# An antibody Fv against a bacterial GxxExxY protein

The target is a bacterial GxxExxY protein: MTNNTEIIYKDLSYKIMGMAFKIFNELNYGMKEKYYQRAFITELETNNIKYEKEKFITLSYKNQIIGKYFIDLLIDDKIIIELKTRPALGYIHIKQVMEYLNKLNKKLAIIIYFTKDGVKYRRVVNPNI

The starting Fv, numbered sequentially along each chain: VH: QVQLQESGPGLVKPSETLSLTCTVSGFSVSGRMSHWVRQAPGKGLEWLGVILSPEFAFYNTPFTSRLTISVDTSKNQFSLKLSSVTAADTAVYYCARDGPKGKQHWGQGTLVTVSS VL: EIVLTQSPDFQSVTPKEKVTITCRASQSVHNRLHWYQQKPDQSPKLLIKHATTLQSGIPSRFSGSGSGTDFTLTINSLEAEDAATYYCQQILERPYTFGQGTKLEIK

Predicted complex (target, then binder):
């Protein structure tokens, strides 16, 4: 979509991405995903930004729970963040966060990859809102 | 092993655009923060801005209307353009970059003089 | 934006004396403050990151202290080679502002 050049939640997105790059500067690549998550929480708390960690979501089929998913972070009740180290599975990650966006009725998710080649990311916009 | 080198014209006329390029060697320009800093003769350091990626650049408040920072990953470079320059923009311009383990890398700086 | 005010602006000092330079932030920056040394015609050199962490290759006579709004750079036995201008920089939030600088000269 060529018309989707506007940065949704621009100011908050800038803060989140800045945190990711600062974390990578100090920790580099090769850490467990949980360690990047804990560092991110430290930055969020230092900046007085509200968040929920490891929020779970149920998947239901005809009123029966058939699965559970955990998201890494929900920031300021607005942006879903998933932290990864392997971008080669990116299409699977995009499909997963689209489900989270729909279940939580959120506009934006950012998948952040801490790789040996630097910080990489994907912005996933909810097409239904 | 990591080196940063500023390049561009040393003399720019008033009202024109100052254009500088920082060439990064020994490490990829992508995936880490890249900064521009300047220092007018006899004055202190002034942070100009940072680029994280083509989508995310941030400029110091006085420069938001005149300054553009961009990155070219294929050339392993990042660049600065400052429009509508005056004599007040005469300075040594430094590129700087964050590296692994919190290390910083700085170019040697390049003097740009704004004069008719 | 966060304003950093250094003190003093200039100091002429005798070798082997203890030197103290301060940096005050207009609001808390926690420990997100760096100190730099800049000699004439050279790029700035990072001395101390995050208020207290001495960088590799920097002499142990340099130390940093403080948190929040008040920070101090200390040189515990000044050497002639320490004649330079010193800057603090906050890296908590953009714009990543510098202090105005403190010039040290040898008597």
């Amino acid at each position: 979509m060529t018309n989707n050049t506007e940065i949704i939640y621009k100011d908050l997105s800038y803060k989140i991405m800045g945190m990711a790059f600062k974390i990578f500067n100090e920790l580099n690549y090769g850490m467990k995903e949980k360690y990047y998550q804990r560092a991110f929480i430290t930055e969020l708390e230092t900046n007085n930004i509200k968040y929920e960690k490891e929020k779970f979501i149920t998947l239901s089929y005809k009123n029966q729970i058939i699965g559970k998913y955990f998201i890494d972070l929900l920031i300021d009740d607005k942006i879903i963040i998933e932290l990864k180290t392997r971008p080669a599975l990116g299409y699977i990650h995009i499909k997963q966060v689209m489900e989270y966006l729909n279940k939580l009725n959120k506009k934006l998710a950012i998948i952040i990859y801490f790789t040996k080649d630097g910080v990489k990311y994907r912005r996933v916009v909810n097409p239904n809102i | 092993q990591v080196q940063l080198q500023e390049s561009g014209p040393g003399l720019v006329k008033p009202s024109e655009t100052l254009s500088l390029t920082c060439t990064v060697s020994g490490f990829s320009v992508s995936g880490r923060m890249s900064h521009w800093v300047r220092q007018a003769p006899g004055k202190g350091l002034e942070w100009l801005g940072v680029i994280l990626s083509p989508e995310f650049a941030f400029y110091n408040t006085p420069f938001t209307s005149r300054l553009t920072i961009s990155v070219d990953t294929s050339k392993n470079q990042f660049s600065l353009k400052l429009s509508s320059v005056t004599a007040a923009d005469t300075a040594v311009y430094y590129c700087a970059r964050d590296g692994p383990k919190g290390k910083q890398h700085w170019g040697q700086g390049t003097l740009v003089t704004v004069s008719s | 934006e966060i304003v950093l005010t250094q003190s003093p602006d200039f100091q002429s000092v005798t070798p082997k004396e203890k030197v103290t330079i301060t940096c005050r932030a207009s609001q808390s920056v926690h420990n997100r403050l760096h100190w730099y040394q800049q000699k004439p015609d050279q790029s700035p050199k990072l001395l101390i990151k995050h208020a207290t962490t001495l960088q590799s290759g920097i002499p142990s006579r340099f130390s940093g202290s403080g948190s929040g709004t008040d920070f101090t750079l200390t040189i515990n036995s000044l050497e002639a080679e320490d004649a330079a201008t010193y800057y603090c920089q906050q890296i908590l939030e953009r714009p990543y502002t510098f202090g105005q600088g403190t010039k040290l000269e040898i008597k």

All structures and binding outcomes here are computed, and none is measured.

## CDR-H2 and the helix around target Met17

Heavy-chain F56R with light-chain H30Y is worth a look, because it is predicted to impair binding severely. In the starting Fv, which remains the working design, heavy-chain Phe56 nestles among target Ile7, Ser13, Tyr14, Met17 and Tyr121, while light-chain His30 hydrogen-bonds to the backbone of target Thr46. The variant cannot be placed reliably on the target. Arginine's charge plausibly suits the largely nonpolar patch poorly, though either edit could be responsible.

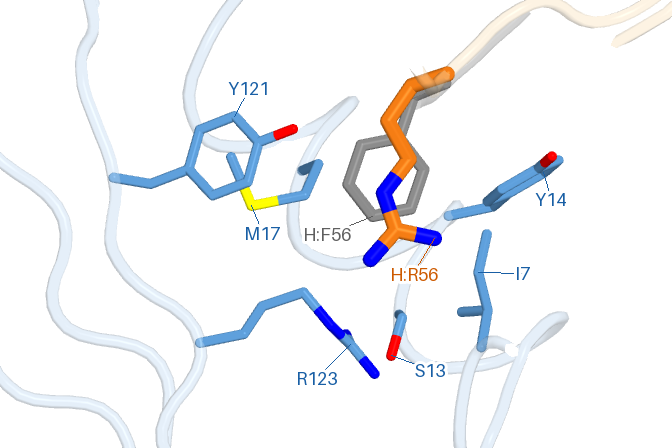
Heavy-chain F56R is overlaid on the earlier pose, with the old side chain gray, the new one orange, and target residues including Tyr14, Met17 and Tyr121 blue. Dashes in these pictures mark polar contacts in a single prediction; only those that persist from model to model count as bonds in the text.

The thing to know about heavy-chain L52Q with light-chain L92H is that it greatly weakens the modelled interaction. Heavy-chain Leu52 rests against target Met17 and Phe21, whereas the more polar glutamine keeps only Phe21. Light-chain His92 retains the backbone hydrogen bond to target Lys22 and adds packing against target Thr46, but light-chain Arg32 now lies close to that lysine. Lost nonpolar contact and charge repulsion may both contribute.

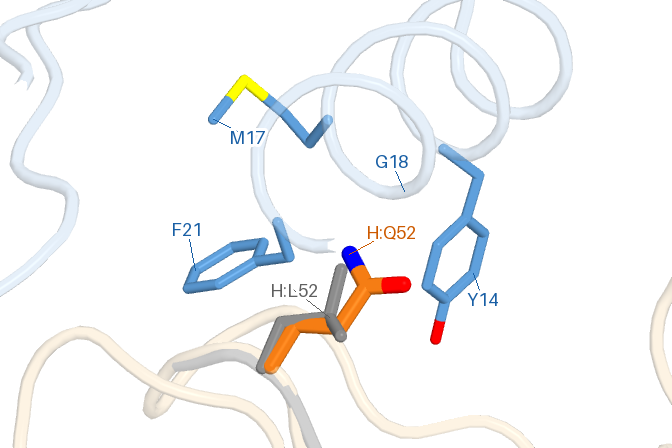
Heavy-chain L52Q is shown beside target Met17 and Phe21.

Variant heavy-chain F56Y/A57T has higher predicted affinity than the working design. Heavy-chain Tyr56 gives up target Ile7 but keeps the ring's other contacts, and it both touches and hydrogen-bonds to target Arg123. Heavy-chain residue 57 only grazes target Tyr14, as alanine or threonine. The contacts point to the tyrosine, which adds a polar tip while preserving the ring, although its effect is not isolated. Both edits enter the working design.

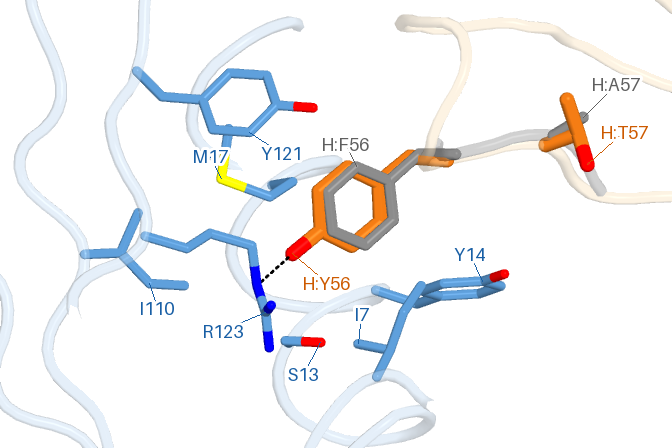
Heavy-chain F56Y/A57T is shown with target Tyr14, Met17, Tyr121 and Arg123.

Heavy-chain Y56T/G102T, when placed in the working design, shifts predicted binding very unfavorably. No dependable complex emerges, so the new contacts are unknown. Threonine is probably too short to span target Tyr14, Met17 and Arg123 as the tyrosine does. In CDR-H3, replacing Gly102 may also constrain a backbone that can hydrogen-bond to target Asn25. Neither edit is kept.

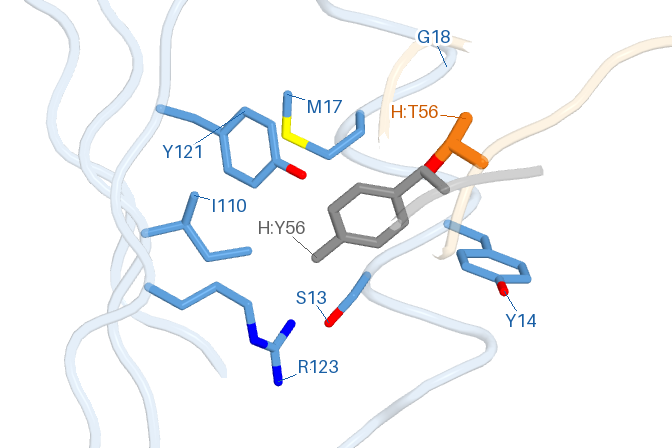
Heavy-chain Y56T is shown among target Tyr14, Met17, Tyr121 and Arg123.

## The CDR1 loops, facing target Glu43 and Val119

For light-chain R32Y/Q55L, the computed binding outlook is positive. Light-chain Arg32 forms a salt bridge with target Glu43; tyrosine replaces it with a hydrogen bond and lies against both Glu43 and Thr46 on the target helix. That broader contact may outweigh the lost charge pair. Light-chain residue 55 makes no lasting contact in either form, though an indirect effect is possible. Elsewhere, heavy-chain Arg32 gains a hydrogen bond to target Asn25, and heavy-chain Pro100 meets target Asn28. Both edits are carried forward.

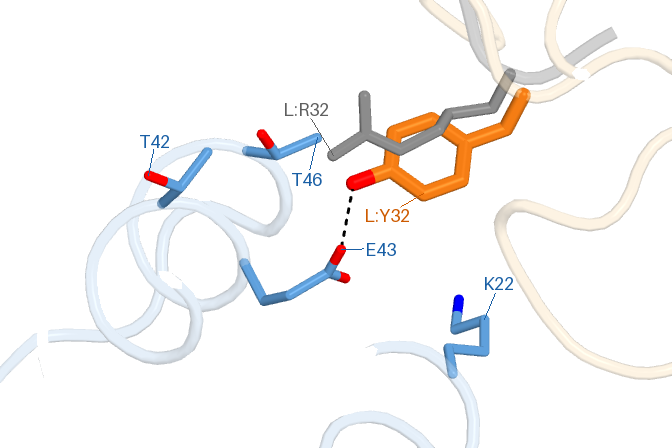
Light-chain R32Y is shown with target Lys22, Glu43 and Thr46.

For the heavy-chain G31W/R32Q variant, predicted affinity declines sharply. Heavy-chain Gly31 pairs backbone to backbone with target Val119, while heavy-chain Arg32 lies against target Phe24 and hydrogen-bonds to target Asn25 and Asn28. Tryptophan instead leans on target Lys120, glutamine keeps only the Asn25 bond, and the Fv shifts position. Glycine may permit a close approach to the target strand that a bulky residue prevents. The working design stands.

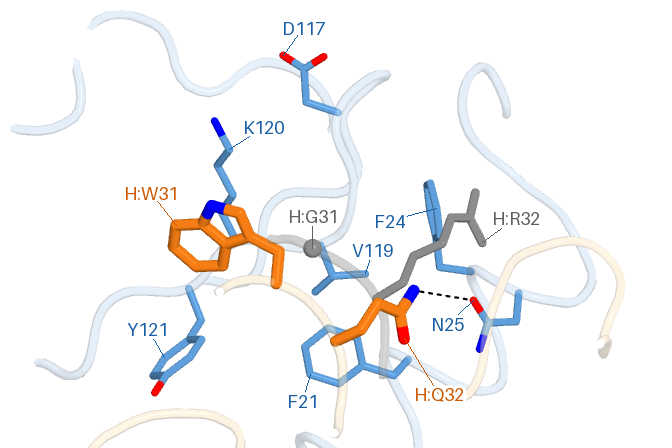
Heavy-chain G31W/R32Q is shown with target Phe24, Asn25, Val119 and Lys120.

Heavy-chain Y56F with light-chain Y32R merits a look, because it impairs predicted binding. Both edits restore starting residues. Phenylalanine lacks the hydrogen bonds that heavy-chain Tyr56 now makes to target Ser13 and Arg123. Arginine recovers the salt bridge to target Glu43 but loses the ring's packing. Since the other two adopted edits remain in place, this design supports the value of the tyrosines as a pair, and both stay.

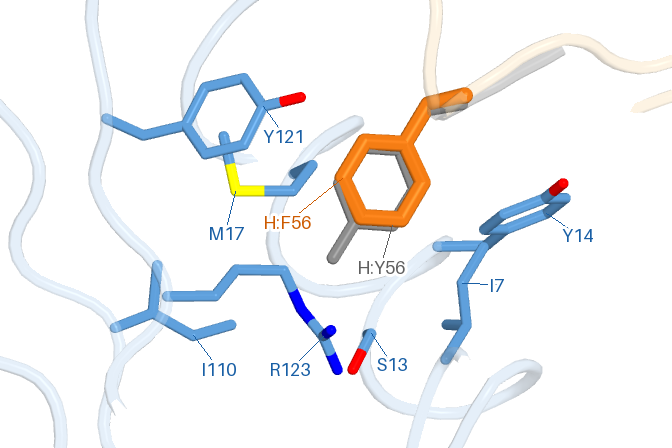
Heavy-chain Y56F is shown with target Ser13, Met17 and Arg123.

## The heavy-chain loops along target Tyr14, Asn25 and Tyr121

The thing to know about heavy-chain T57R/F58H is that it weakens the predicted interaction. In the working design, heavy-chain Thr57 hydrogen-bonds to target Tyr14 through its backbone, and arginine preserves this bond. Heavy-chain Phe58 packs against the same tyrosine, which histidine hardly reaches. The smaller, more polar ring is the likelier cause, and both edits are dropped.

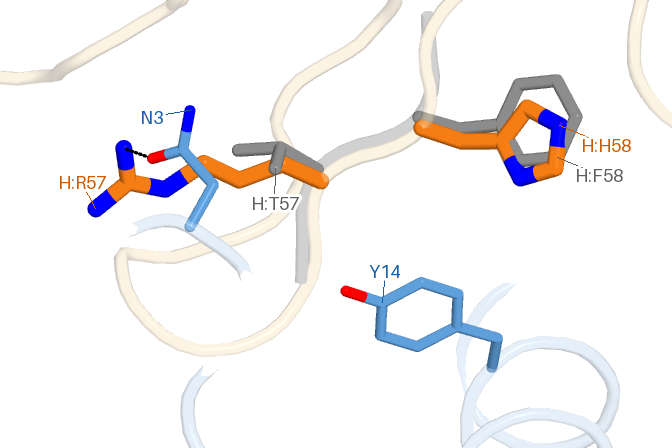
Heavy-chain T57R/F58H is shown near target Asn3 and Tyr14.

Variant heavy-chain R32K/Y56F has much lower computed affinity than the working design. Heavy-chain Lys32 keeps the positive charge and the contact with target Phe24, but loses the hydrogen bonds to target Asn25 and Asn28. This suggests that arginine's branched group of donors offers something charge alone cannot. Phenylalanine also forfeits the bonds to target Ser13 and Arg123, so the cost may be shared.

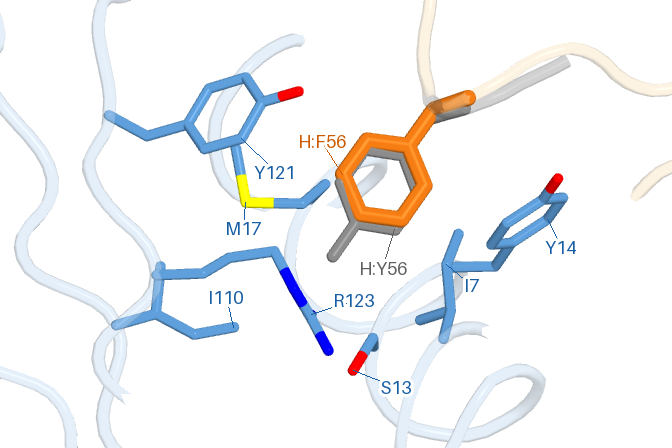
Heavy-chain Y56F is shown beside target Ser13, Tyr14, Tyr121 and Arg123.

Heavy-chain S53D/D98Q, when placed in the working design, shifts modelled binding strongly for the worse. Heavy-chain Ser53 touches and hydrogen-bonds to target Tyr121, and heavy-chain Asp98 does the same with target Asn25. One edit adds a charge, while the other removes one and lengthens the side chain. Either could upset a closely fitted polar contact, but the variant's placement is too uncertain to tell.

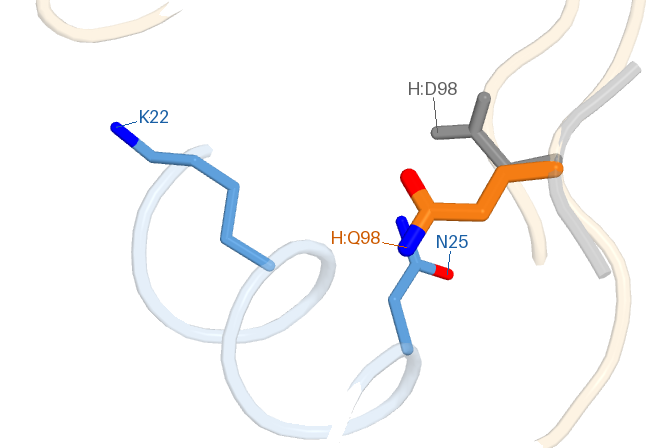
Heavy-chain D98Q is overlaid on the earlier pose near target Lys22 and Asn25.

For heavy-chain G31L/R32F, the predicted binding outlook is strongly negative. Leucine touches target Asp117 and Gly118 but lacks glycine's backbone bond to target Val119. Phenylalanine still meets target Phe24, yet cannot supply arginine's hydrogen bonds, and heavy-chain Asp98 also lets go of target Asn25. Nonpolar contact seems a poor substitute for this polar network.

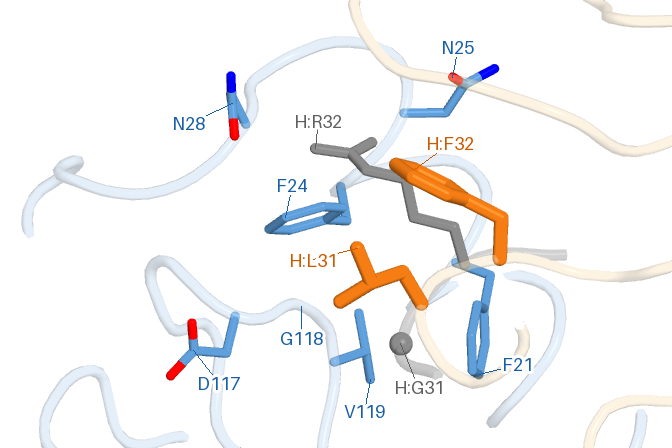
Heavy-chain G31L/R32F is shown with target Phe24, Asn25, Asp117 and Val119.

For the heavy-chain E55G/Y56F variant, expected affinity falls steeply. Heavy-chain Glu55 lies against target Tyr121 and hydrogen-bonds to it, whereas glycine merely brushes target Tyr14. Phenylalanine holds on to target Tyr14, Met17 and Tyr121 but loses Ser13 and Arg123. Removing neighboring polar groups while adding a flexible glycine probably loosens CDR-H2.

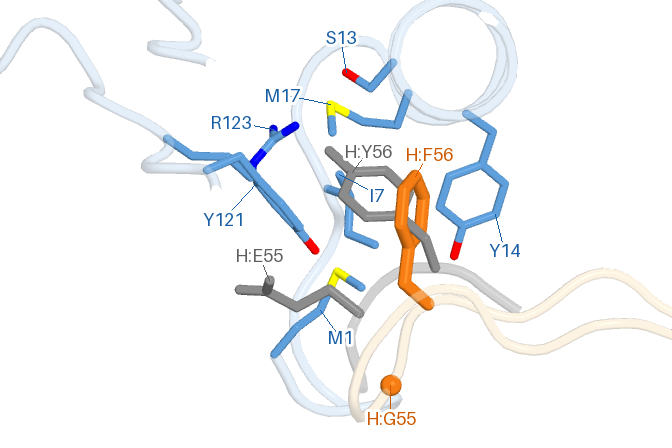
Heavy-chain E55G/Y56F is shown with target Tyr14, Tyr121 and Arg123.

## Around target Phe21 and the Asp117 loop

Heavy-chain R32F/L52F deserves a look, because it greatly impairs computed binding. Both phenylalanines keep their predecessors' packing, against target Phe24 and against target Met17 and Phe21 respectively, and both also reach target Gly118. However, arginine's bonds to target Asn25 and Asn28 disappear, and heavy-chain Asp98 again parts from target Asn25. These polar losses offer an explanation, leaving the effect of L52F alone unresolved.

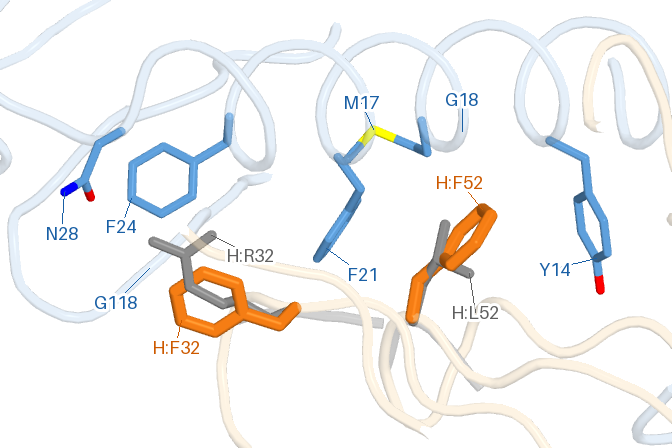
Heavy-chain R32F/L52F is shown with target Met17, Phe21, Phe24 and Gly118.

The thing to know about heavy-chain L52P with light-chain H50G is that it severely weakens the predicted interaction. Like glutamine earlier, proline keeps leucine's contact with target Phe21 but misses Met17, and it may also strain the loop. Glycine removes the packing of light-chain His50 against target Glu26. Each chain thus gives up a contact, and either loss could matter.

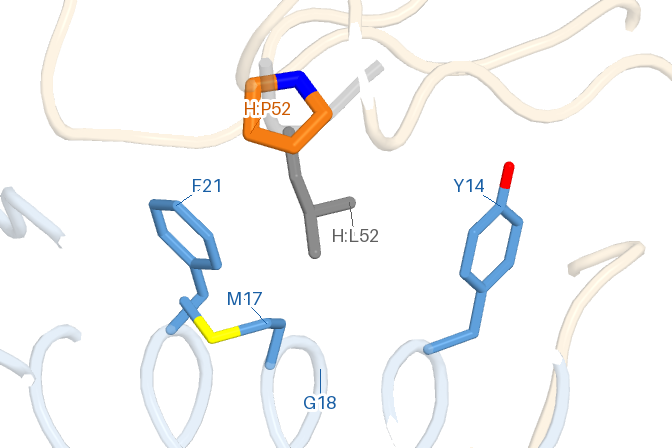
Heavy-chain L52P is shown beside target Met17 and Phe21.

The variant combining heavy-chain G31W and light-chain R94F has lower predicted affinity than the working design. Tryptophan settles against target Asp117 and Gly118 and bonds to the Asp117 backbone, but glycine's link to target Val119 is gone. Light-chain Arg94 touches target Tyr14 and hydrogen-bonds to its backbone, whereas phenylalanine rests on target Gly18. The new contacts apparently fail to repay the old ones.

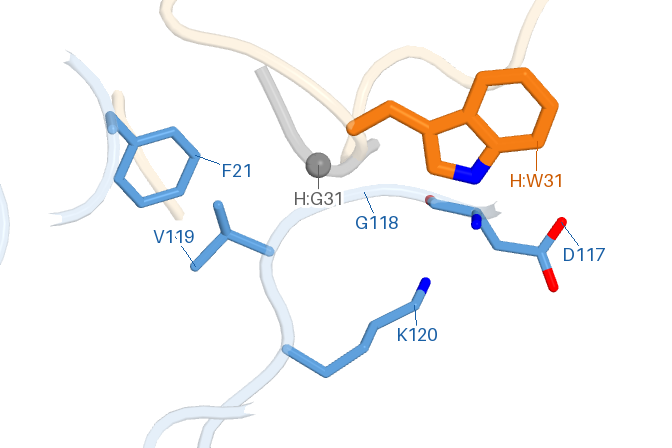
Heavy-chain G31W is shown with target Asp117, Gly118 and Val119.

Heavy-chain G31W/E55W, when placed in the working design, moves predicted binding far in the unfavorable direction. The replaced residues hold target Val119 and Tyr121, which lie on one strand. Two large indole rings might obstruct the approach to that strand, but no trustworthy arrangement of the complex is available to confirm this. The working design is unchanged.

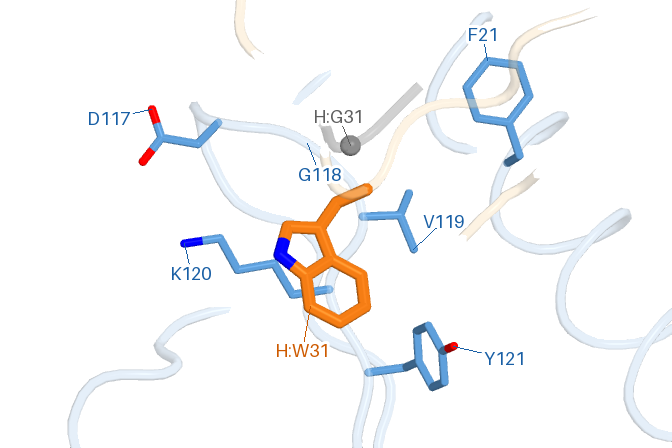
Heavy-chain G31W is shown near target Asp117, Val119 and Tyr121.

## The interface as a whole

The best design carries heavy-chain F56Y/A57T and light-chain R32Y/Q55L. Its interface is modelled with confidence, and its predicted binding is far better than that of the starting Fv.

Its sequence: VH: QVQLQESGPGLVKPSETLSLTCTVSGFSVSGRMSHWVRQAPGKGLEWLGVILSPEYTFYNTPFTSRLTISVDTSKNQFSLKLSSVTAADTAVYYCARDGPKGKQHWGQGTLVTVSS VL: EIVLTQSPDFQSVTPKEKVTITCRASQSVHNYLHWYQQKPDQSPKLLIKHATTLLSGIPSRFSGSGSGTDFTLTINSLEAEDAATYYCQQILERPYTFGQGTKLEIK

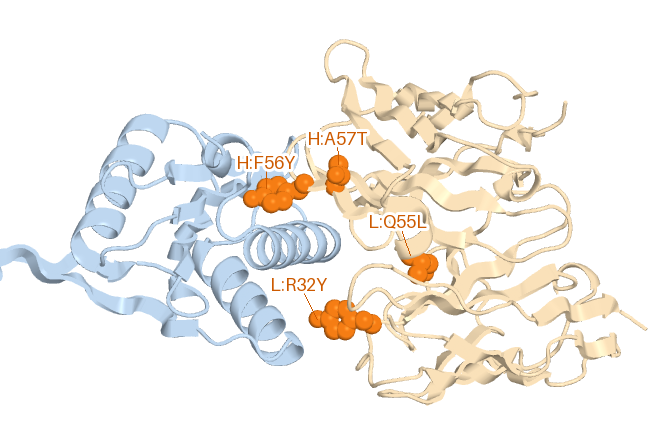
The complex is shown with the target pale blue, the binder pale orange, and the side chains of heavy-chain F56Y/A57T and light-chain R32Y/Q55L as orange spheres.

The predictions favor side chains that pack and hydrogen-bond at once. Heavy-chain Tyr56 covers the patch around target Met17 while bonding to Ser13 and Arg123 there, and light-chain Tyr32 does similar work at target Glu43. Heavy-chain Arg32 spans target Phe24, Asn25 and Asn28. Around these, the favored design keeps nonpolar heavy-chain Leu52 and Phe58 against the target helix, heavy-chain Gly31 paired with target Val119, and polar heavy-chain Ser53, Glu55 and Asp98 bonded to target Tyr121 or Asn25.

Because every edit comes with a partner, preferences at single positions remain inferences. With that limit, the predictions argue against bulk at heavy-chain 31, loss of the ring at heavy-chain 56, residues at heavy-chain 52 that miss target Met17, and trading established hydrogen bonds for nonpolar contact alone.